The binder covered a stretch of very short patch repair endonuclease that ran from the helix near its N-terminus, across a loop rich in aromatic residues, to a later helix lined with aromatic and charged side chains. All structures and binding changes described here were computed by a model, and none was measured.

Target sequence: MTDRVSKKIRSKIMSRIRSKNTKPEILLRKNLWHSGYRGYRLNYSKAFGKPDICYVGKRISIFVDGCFWHGCPSCYKKPSSNKKYWSEKLKQNKERDMKANMKLKKEGWVVMRFWECQITKEIDKVSQEIKEKIKKQSIKNQL

Starting binder, a 63-residue minibinder with three helices: MRLSDFPEEAQRFMRRNRRRLRRFVRDGRADSPEERDRFIAFLRFALRMGADALRTFARWIDQ

The predicted pose of the binder on its target:
């Protein structure tokens, strides 16, 4: 009994994780919406990896990756202890993301990934990259 | 997996924020949007470390 993870607590943790209304996520969604690039789906479960934002008809999947704990080049700080263990976990996570990207590409998706710090610091650049991809996919689909 | 297997910075974050992090997990409430975002980022980190890390954290928060 004392060693079992409370199913109720774990369920609540998962519910908080699925909340996709962090400031960078909202900033990106609102920017796309107000510039006319509407029609996206959030947390689309029918695409591998459940991308944060999908343009389903264009088959564009967008992931928003957290910075401080996930190896963002500009934000990452090496842990002061358990470096070997943590380094191994970071490597495993990167490999998992690469495999997910490859699987999505095989299923016909364009895959884009942005760090939260890119979104907050360079929203116009991030938004333009997405808009350009949408335009390219529209032209490609007509051919 | 033990709590001591977490990076030291993660261990300090958990100890410093235990009460507020527990409240956020149970009730979904945080003292500010910035605190909410930090807590979500941490929980997503715990999930990415794997099921054992998530279970270890959940056990710790429930105490």
């Amino acid at each position: 009994m004392t060693d079992r993870v409370s199913k109720k607590i774990r369920s609540k943790i998962m519910s908080r994780i699925r909340s996709k209304n962090t400031k960078p996520e909202i900033l990106l969604r609102k920017n796309l919406w107000h510039s006319g690039y509407r029609g996206y789906r959030l947390n689309y479960s029918k695409a591998f990896g459940k991308p944060d934002i999908c343009y389903v008809g264009k088959r564009i999947s967008i992931f928003v990756d957290g910075c401080f704990w996930h190896g963002c080049p500009s934000c990452y700080k090496k842990p002061s202890s358990n470096k070997k263990y943590w380094s191994e976990k970071l490597k495993q996570n990167k490999e998992r993301d690469m495999k997910a990207n490859m699987k999505l590409k095989k299923e016909g998706w364009v895959v884009m990934r942005f760090w939260e710090c890119q979104i907050t610091k360079e929203i116009d650049k991030v938004s333009q990259e997405i808009k350009e991809k949408i335009k390219k996919q529209s032209i490609k689909n007509q051919l | 997996m033990r709590l001591s297997d977490f990076p030291e910075e993660a261990q300090r974050f958990m100890r410093r924020n235990r009460r507020r992090l527990r409240r956020f997990v149970r009730d979904g409430r945080a003292d500010s949007p910035e605190e909410r975002d930090r807590f979500i980022a941490f929980l997503r980190f715990a999930l990415r470390m794997g099921a054992d890390a998530l279970r270890t954290f959940a056990r710790w928060i429930d105490q």

The first variant was F42I/L43M, in the binder's second helix. F42 had no steady contact, while L43 lay against target I13, R16 and I17. Binding-wise, the variant was predicted to be improved, and it became the running best. M43 kept the same partners and I42 reached target F68, although binder S4 and F6 lost backbone hydrogen bonds to target N82. Added nonpolar contact may have helped, but neither substitution was tested alone.

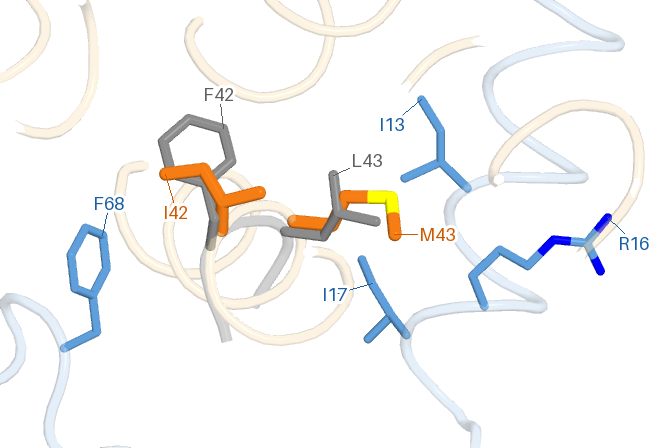
L43M and F42I beside target I13, R16, I17 and F68, with old side chains gray, new ones orange and target residues blue. Dashes in these pictures mark polar contacts in a single prediction; the discussion ignores those that don't recur across predictions.

Next came D5E/I40V/M49L. Binder D5 grazed target Y85 and W86, I40 rested on T22, and M49 lay against W86 with a backbone hydrogen bond to K89. The predicted takeaway: binding deteriorated. E5 gained a backbone hydrogen bond to W86, V40 still met T22, and L49 kept its partners while leaning on K89. Binder R44 lost its hydrogen bond to the target S19 backbone, a possible cost, though the substituted positions offered no clear explanation.

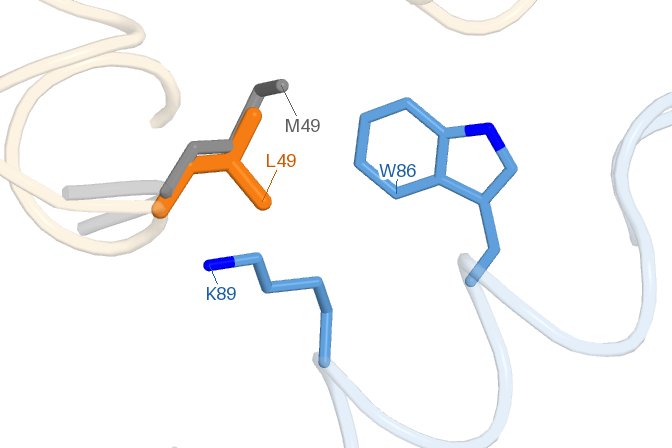
M49L with target W86 and K89.

In M1R/M43V/R55Y, binder M1 had been touching target Y85, M43 covered I13, R16 and I17, and R55 only skimmed R10. Put simply, the substitutions were predicted to make the binder stick far less tightly. The model could not place the variant reliably. Short, branched valine may have filled the space at 43 less well than leucine or methionine, but the other substitutions could also have been responsible.

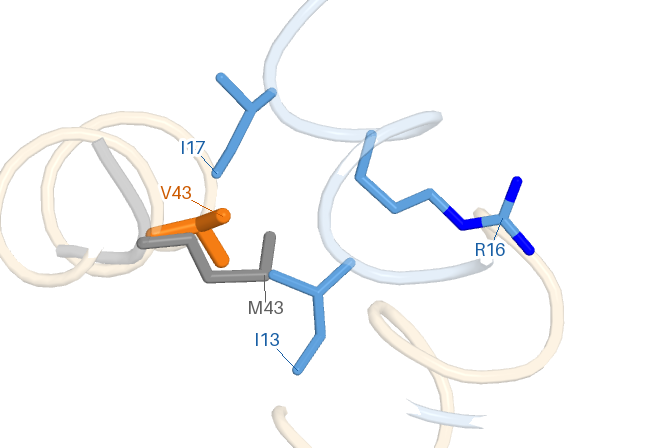
M43V laid onto the earlier design's pose, with target I13, R16 and I17.

F45Y/M49Q changed the binder's contacts with the aromatic patch, where F45 met target F68, W69 and W86, and M49 also met W86. Once the pair was introduced, the modelled interaction weakened. Y45 touched W69, H70 and W86, while Q49 kept the backbone bond to K89 but lost W86. Binder P7 also left target W69. Both replacements were more polar, which probably suited this greasy surface less well.

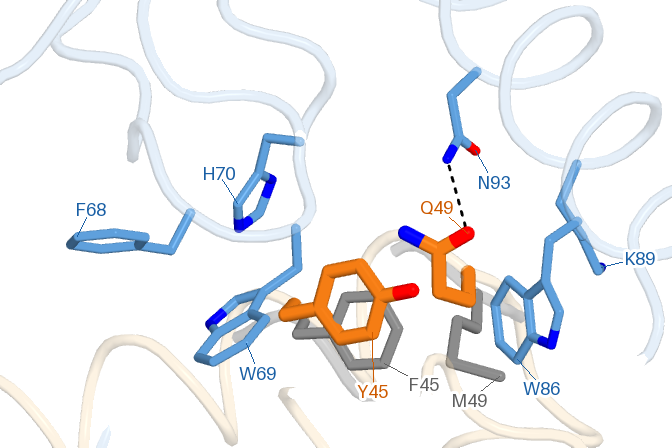
F45Y and M49Q among target F68, W69, H70, W86, K89 and N93.

F6Y/R48K followed. Binder F6 brushed target W86. R48 lay against H70 and N93, hydrogen-bonded to H70, made a backbone hydrogen bond with the like-charged R96, and formed a salt bridge with D97. Binding-wise, the variant was predicted to be about unchanged, and the running best stayed. Y6 remained peripheral. K48 lost the hydrogen bonds but kept the packing and the salt bridge, suggesting that a long, positive side chain mattered more than those bonds.

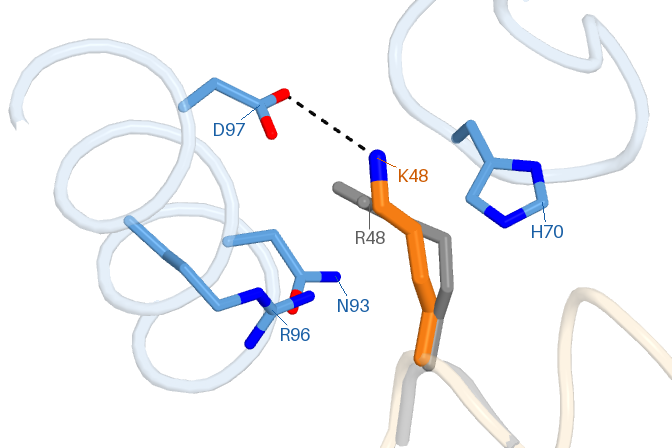
R48K with target H70, N93, R96 and D97.

F6M/R48L revisited the same binder residues, one at the edge of target W86 and the other paired with D97. Here the computed takeaway was that binding deteriorated sharply. No dependable complex emerged. Unlike lysine, leucine could not pair with D97, which was the likelier cause, although F6M was not tested separately.

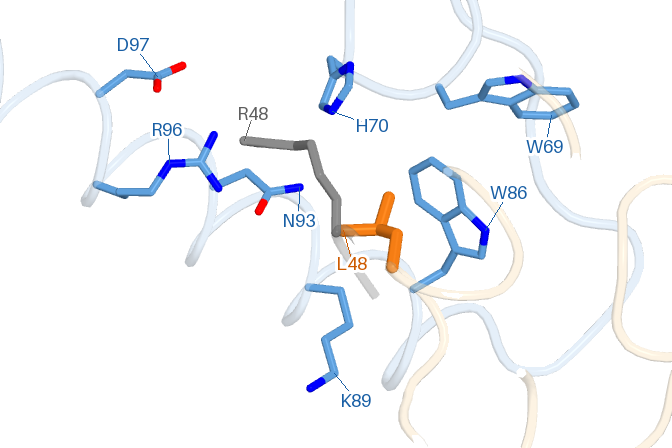
R48L with target H70, N93, R96, D97 and nearby residues.

The next variant was R26E/L47G/D62E. Binder R26 made backbone hydrogen bonds with target K12 and R16, L47 touched M14 and I17, and D62 touched I9. Put simply, the binder was predicted to stick more tightly, and this became the running best. E26 kept the backbone bonds, G47 made no steady contact, and E62 reached V5 and S6 as well as I9, hydrogen-bonding to the side chain and backbone of S6. Elsewhere, binder F6 settled against target W86, I40 reached S19, and R36 bonded to the K20 backbone. The longer reach at 62 and a negative charge near K12 and R16 plausibly helped. Whether glycine contributed or was merely tolerated remained unknown.

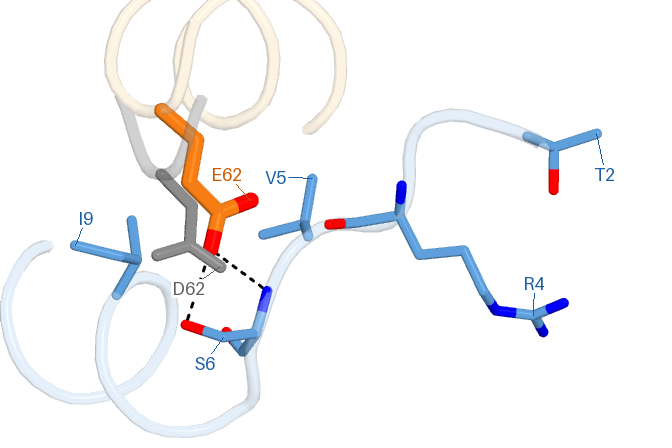
D62E with target V5, S6, I9 and their neighbors.

E9R/D52N altered binder E9, which lay against target W69 and K77 and formed a salt bridge with the latter, and D52, which hardly reached Y85. With these substitutions in place, the predicted interaction weakened. R9 only grazed W69, C75 and K77, and N52 had no steady partner. Replacing an attraction to K77 with a like charge was the probable cost.

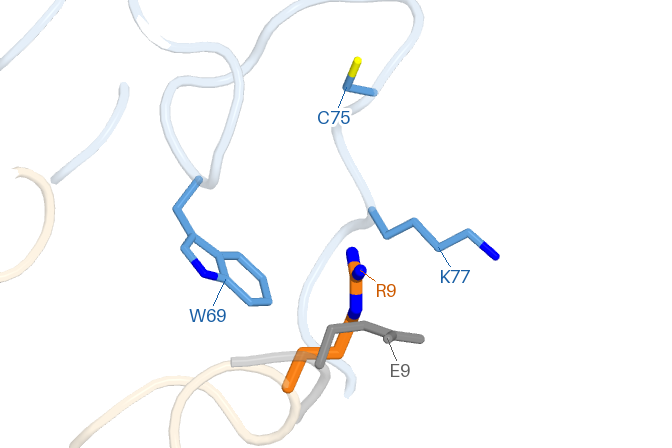
E9R with target W69, C75 and K77.

In R44Q/F45D/A58M, binder R44 had rested on target I17, bonded to the backbones of I17 and S19, and paired with E25. F45 had met W69, H70 and W86, and A58 had touched V5. Binding-wise, the variant was predicted to be severely impaired. Its position on the target was left uncertain. Glutamine gave up the charge facing E25, and aspartate put a charge among aromatic rings. Either could have been damaging, and a role for the bulkier M58 could not be excluded.

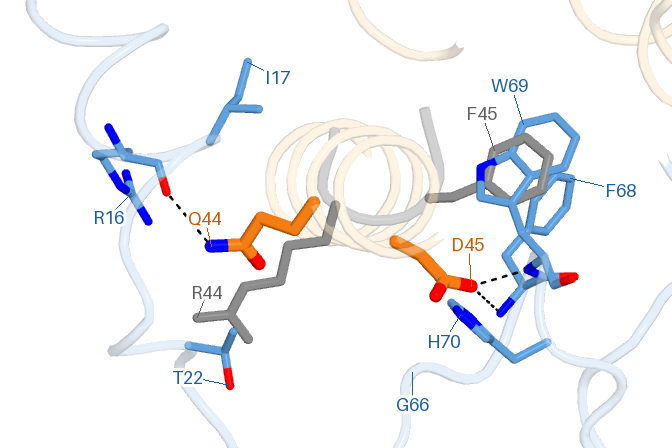
R44Q and F45D with target I17, T22, F68, W69, H70 and nearby residues.

D37R/E62P came next. Binder D37 touched target T22 and hydrogen-bonded to the K23 backbone, while E62 held V5, S6 and I9. The takeaway from the model: binding deteriorated greatly. It found no convincing arrangement for the pair of proteins. Arginine brought positive charge close to K23, and proline, besides straining a helix, could not reproduce glutamate's side-chain hydrogen bonds. The two effects could not be separated.

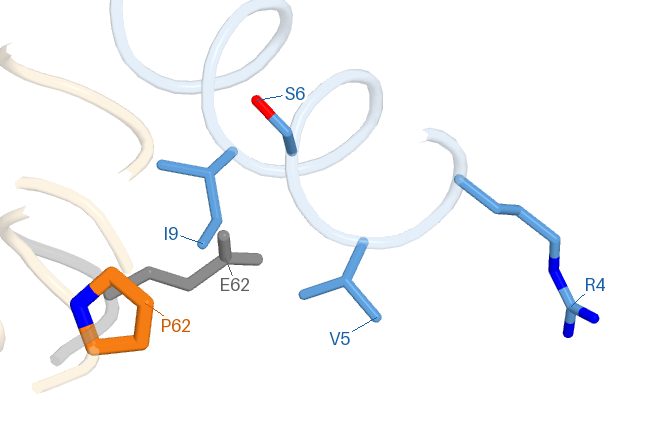
E62P with target R4, V5, S6 and I9.

R36L/M49Y replaced binder R36, hydrogen-bonded to the target K20 backbone, and M49, seated against W86 and K89. Put simply, the binder was expected to stick much less tightly. No reliable placement was obtained. Leucine lacked a side-chain hydrogen-bond donor, and tyrosine may have been too bulky at 49. Every replacement of M49 so far had come in a weaker predicted binder, though always alongside other substitutions.

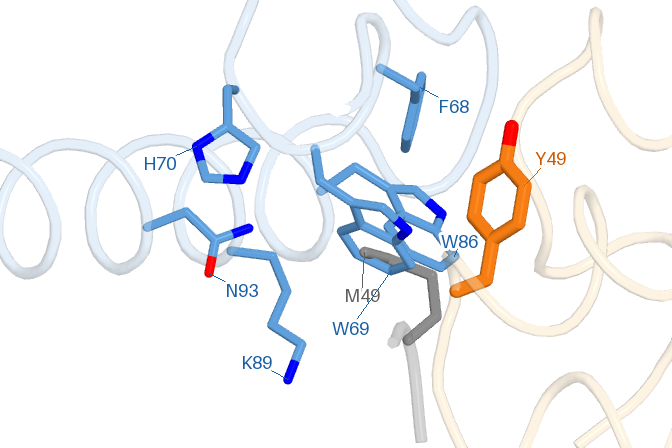
M49Y with target W86, K89 and the surrounding F68, W69, H70 and N93.

In E8K/R36E, binder E8 had hydrogen-bonded to target S80, and R36 to the K20 backbone. Once both charges were reversed, the computed interaction weakened drastically. The binding mode could not be resolved. Like leucine, glutamate at 36 could not donate a side-chain hydrogen bond to a backbone carbonyl, while lysine at 8 could not accept one from serine. Either loss might have contributed.

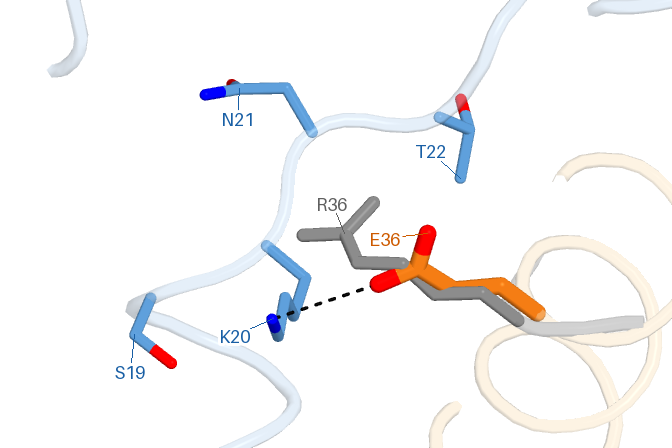
R36E beside target S19, K20, N21 and T22.

E26K/D37Y changed binder E26, with its backbone bonds to target K12 and R16, and D37, which met T22 and the K23 backbone. Binding-wise, the variant was predicted to be impaired. K26 kept the backbone bonds and touched I9. Y37 lost the bond to K23 but lay against T22, P24 and E116, hydrogen-bonding to E116, and binder E34 paired with target K23. Despite the new contacts, removing two acidic side chains near a basic surface may have cost more than was gained.

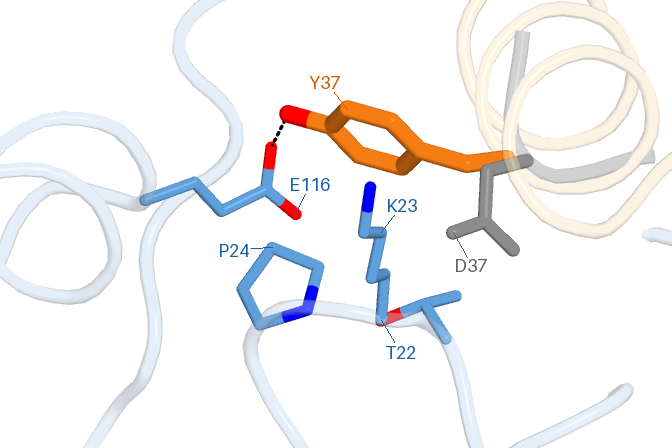
D37Y with target T22, K23, P24 and E116.

A41L/A46V enlarged two alanines in the binder's second helix. A41 touched target F68, and A46 had no steady contact. The predicted takeaway: binding improved, making this the running best. L41 spread across G66, F68, W69 and H70 and made a backbone hydrogen bond with H70, while V46 still had no steady partner. Binder F13 gained target W69 and V25 gained I9, although E62 loosened against V5 and S6, and binder D5 lost a hydrogen bond to target N82. Leucine probably filled unused space along the aromatic loop, but an indirect effect of V46 remained possible.

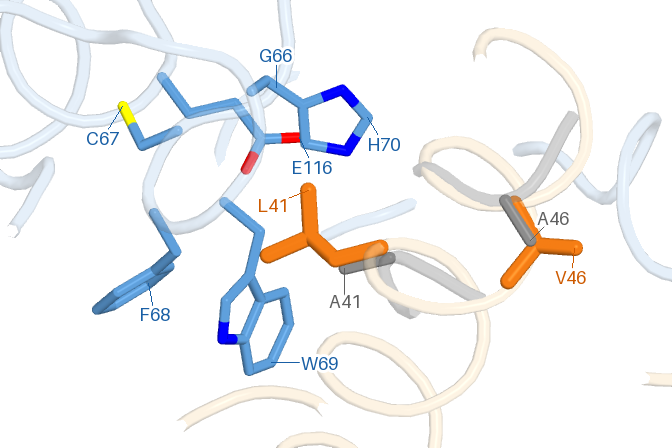
A41L and A46V with target G66, C67, F68, W69, H70 and E116.

F13D/F24H changed the binder's first helix, where F13 rested on target W69 and F24 lay against R16 with a backbone hydrogen bond. Put simply, the binder was modelled as sticking less tightly. H24 preserved the R16 contacts, but D13 left W69 and only brushed F68. Binder L41 and F45 also lost their backbone bonds to target H70. This suggested that F13 had helped seat the binder on the aromatic loop.

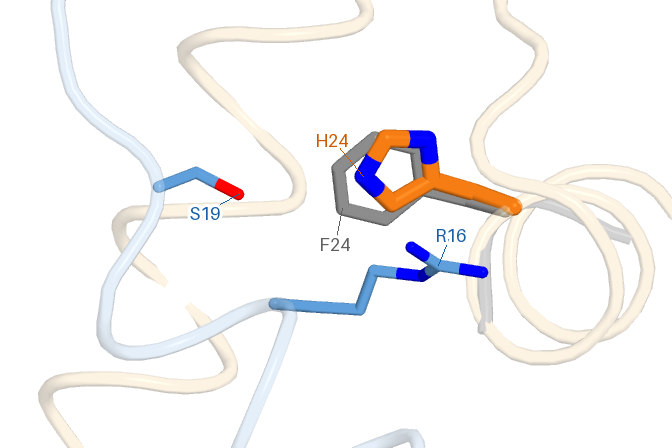
F24H with target R16 and S19.

In P7N/E26L/R48Q, binder P7 had touched target P79 and W86. E26 had by now added a salt bridge with K12 to its backbone bonds, and R48 met N93 and paired with D97. Once the substitutions were introduced, the predicted interaction weakened markedly. The model settled on no trustworthy complex. Neutral side chains could not keep either salt bridge, and the result fitted the earlier pattern at 48, where only a positive replacement had been tolerated. P7N may have added to the loss.

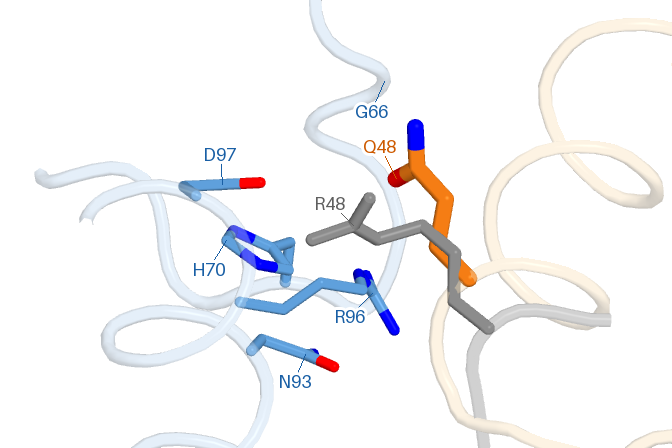
R48Q with target G66, H70, N93, R96 and D97.

The best design overall carried R26E/A41L/F42I/L43M/A46V/L47G/D62E. It was predicted to bind far better than the start, with a confidently modelled interface.

Final sequence: MRLSDFPEEAQRFMRRNRRRLRRFVEDGRADSPEERDRFILIMRFVGRMGADALRTFARWIEQ

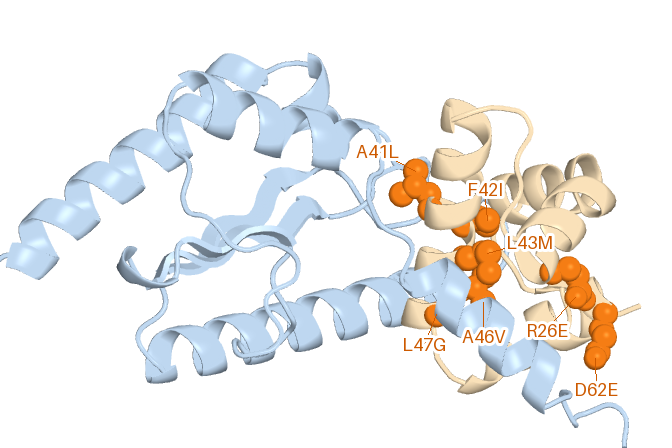
The final complex, with the target pale blue, the binder pale orange and the side chains that differ from the start as orange spheres.

The predictions favored a nonpolar center on the binder's second helix. Leucine at 41, isoleucine at 42 and phenylalanine at 45, supported by binder F13, covered the target's F68, W69 and H70 loop. Methionine at 49 suited target W86 and K89, and methionine at 43 lay against I13 and R16.

Around that center, they favored matched charges and hydrogen bonds. On the binder, that meant arginine or lysine at 48 for target D97, arginine at 44 for E25, and arginine at 36 for the K20 backbone. Acidic side chains were favored at binder positions 8, 9, 26, 37 and 62, facing target S80, K77, K12, the K23 backbone and S6, respectively. The predictions argued against polar residues on the aromatic patch, neutralizing or reversing these charges, and probably valine at 43 or proline at 62. Because every variant combined substitutions, these single-position preferences remained inferences.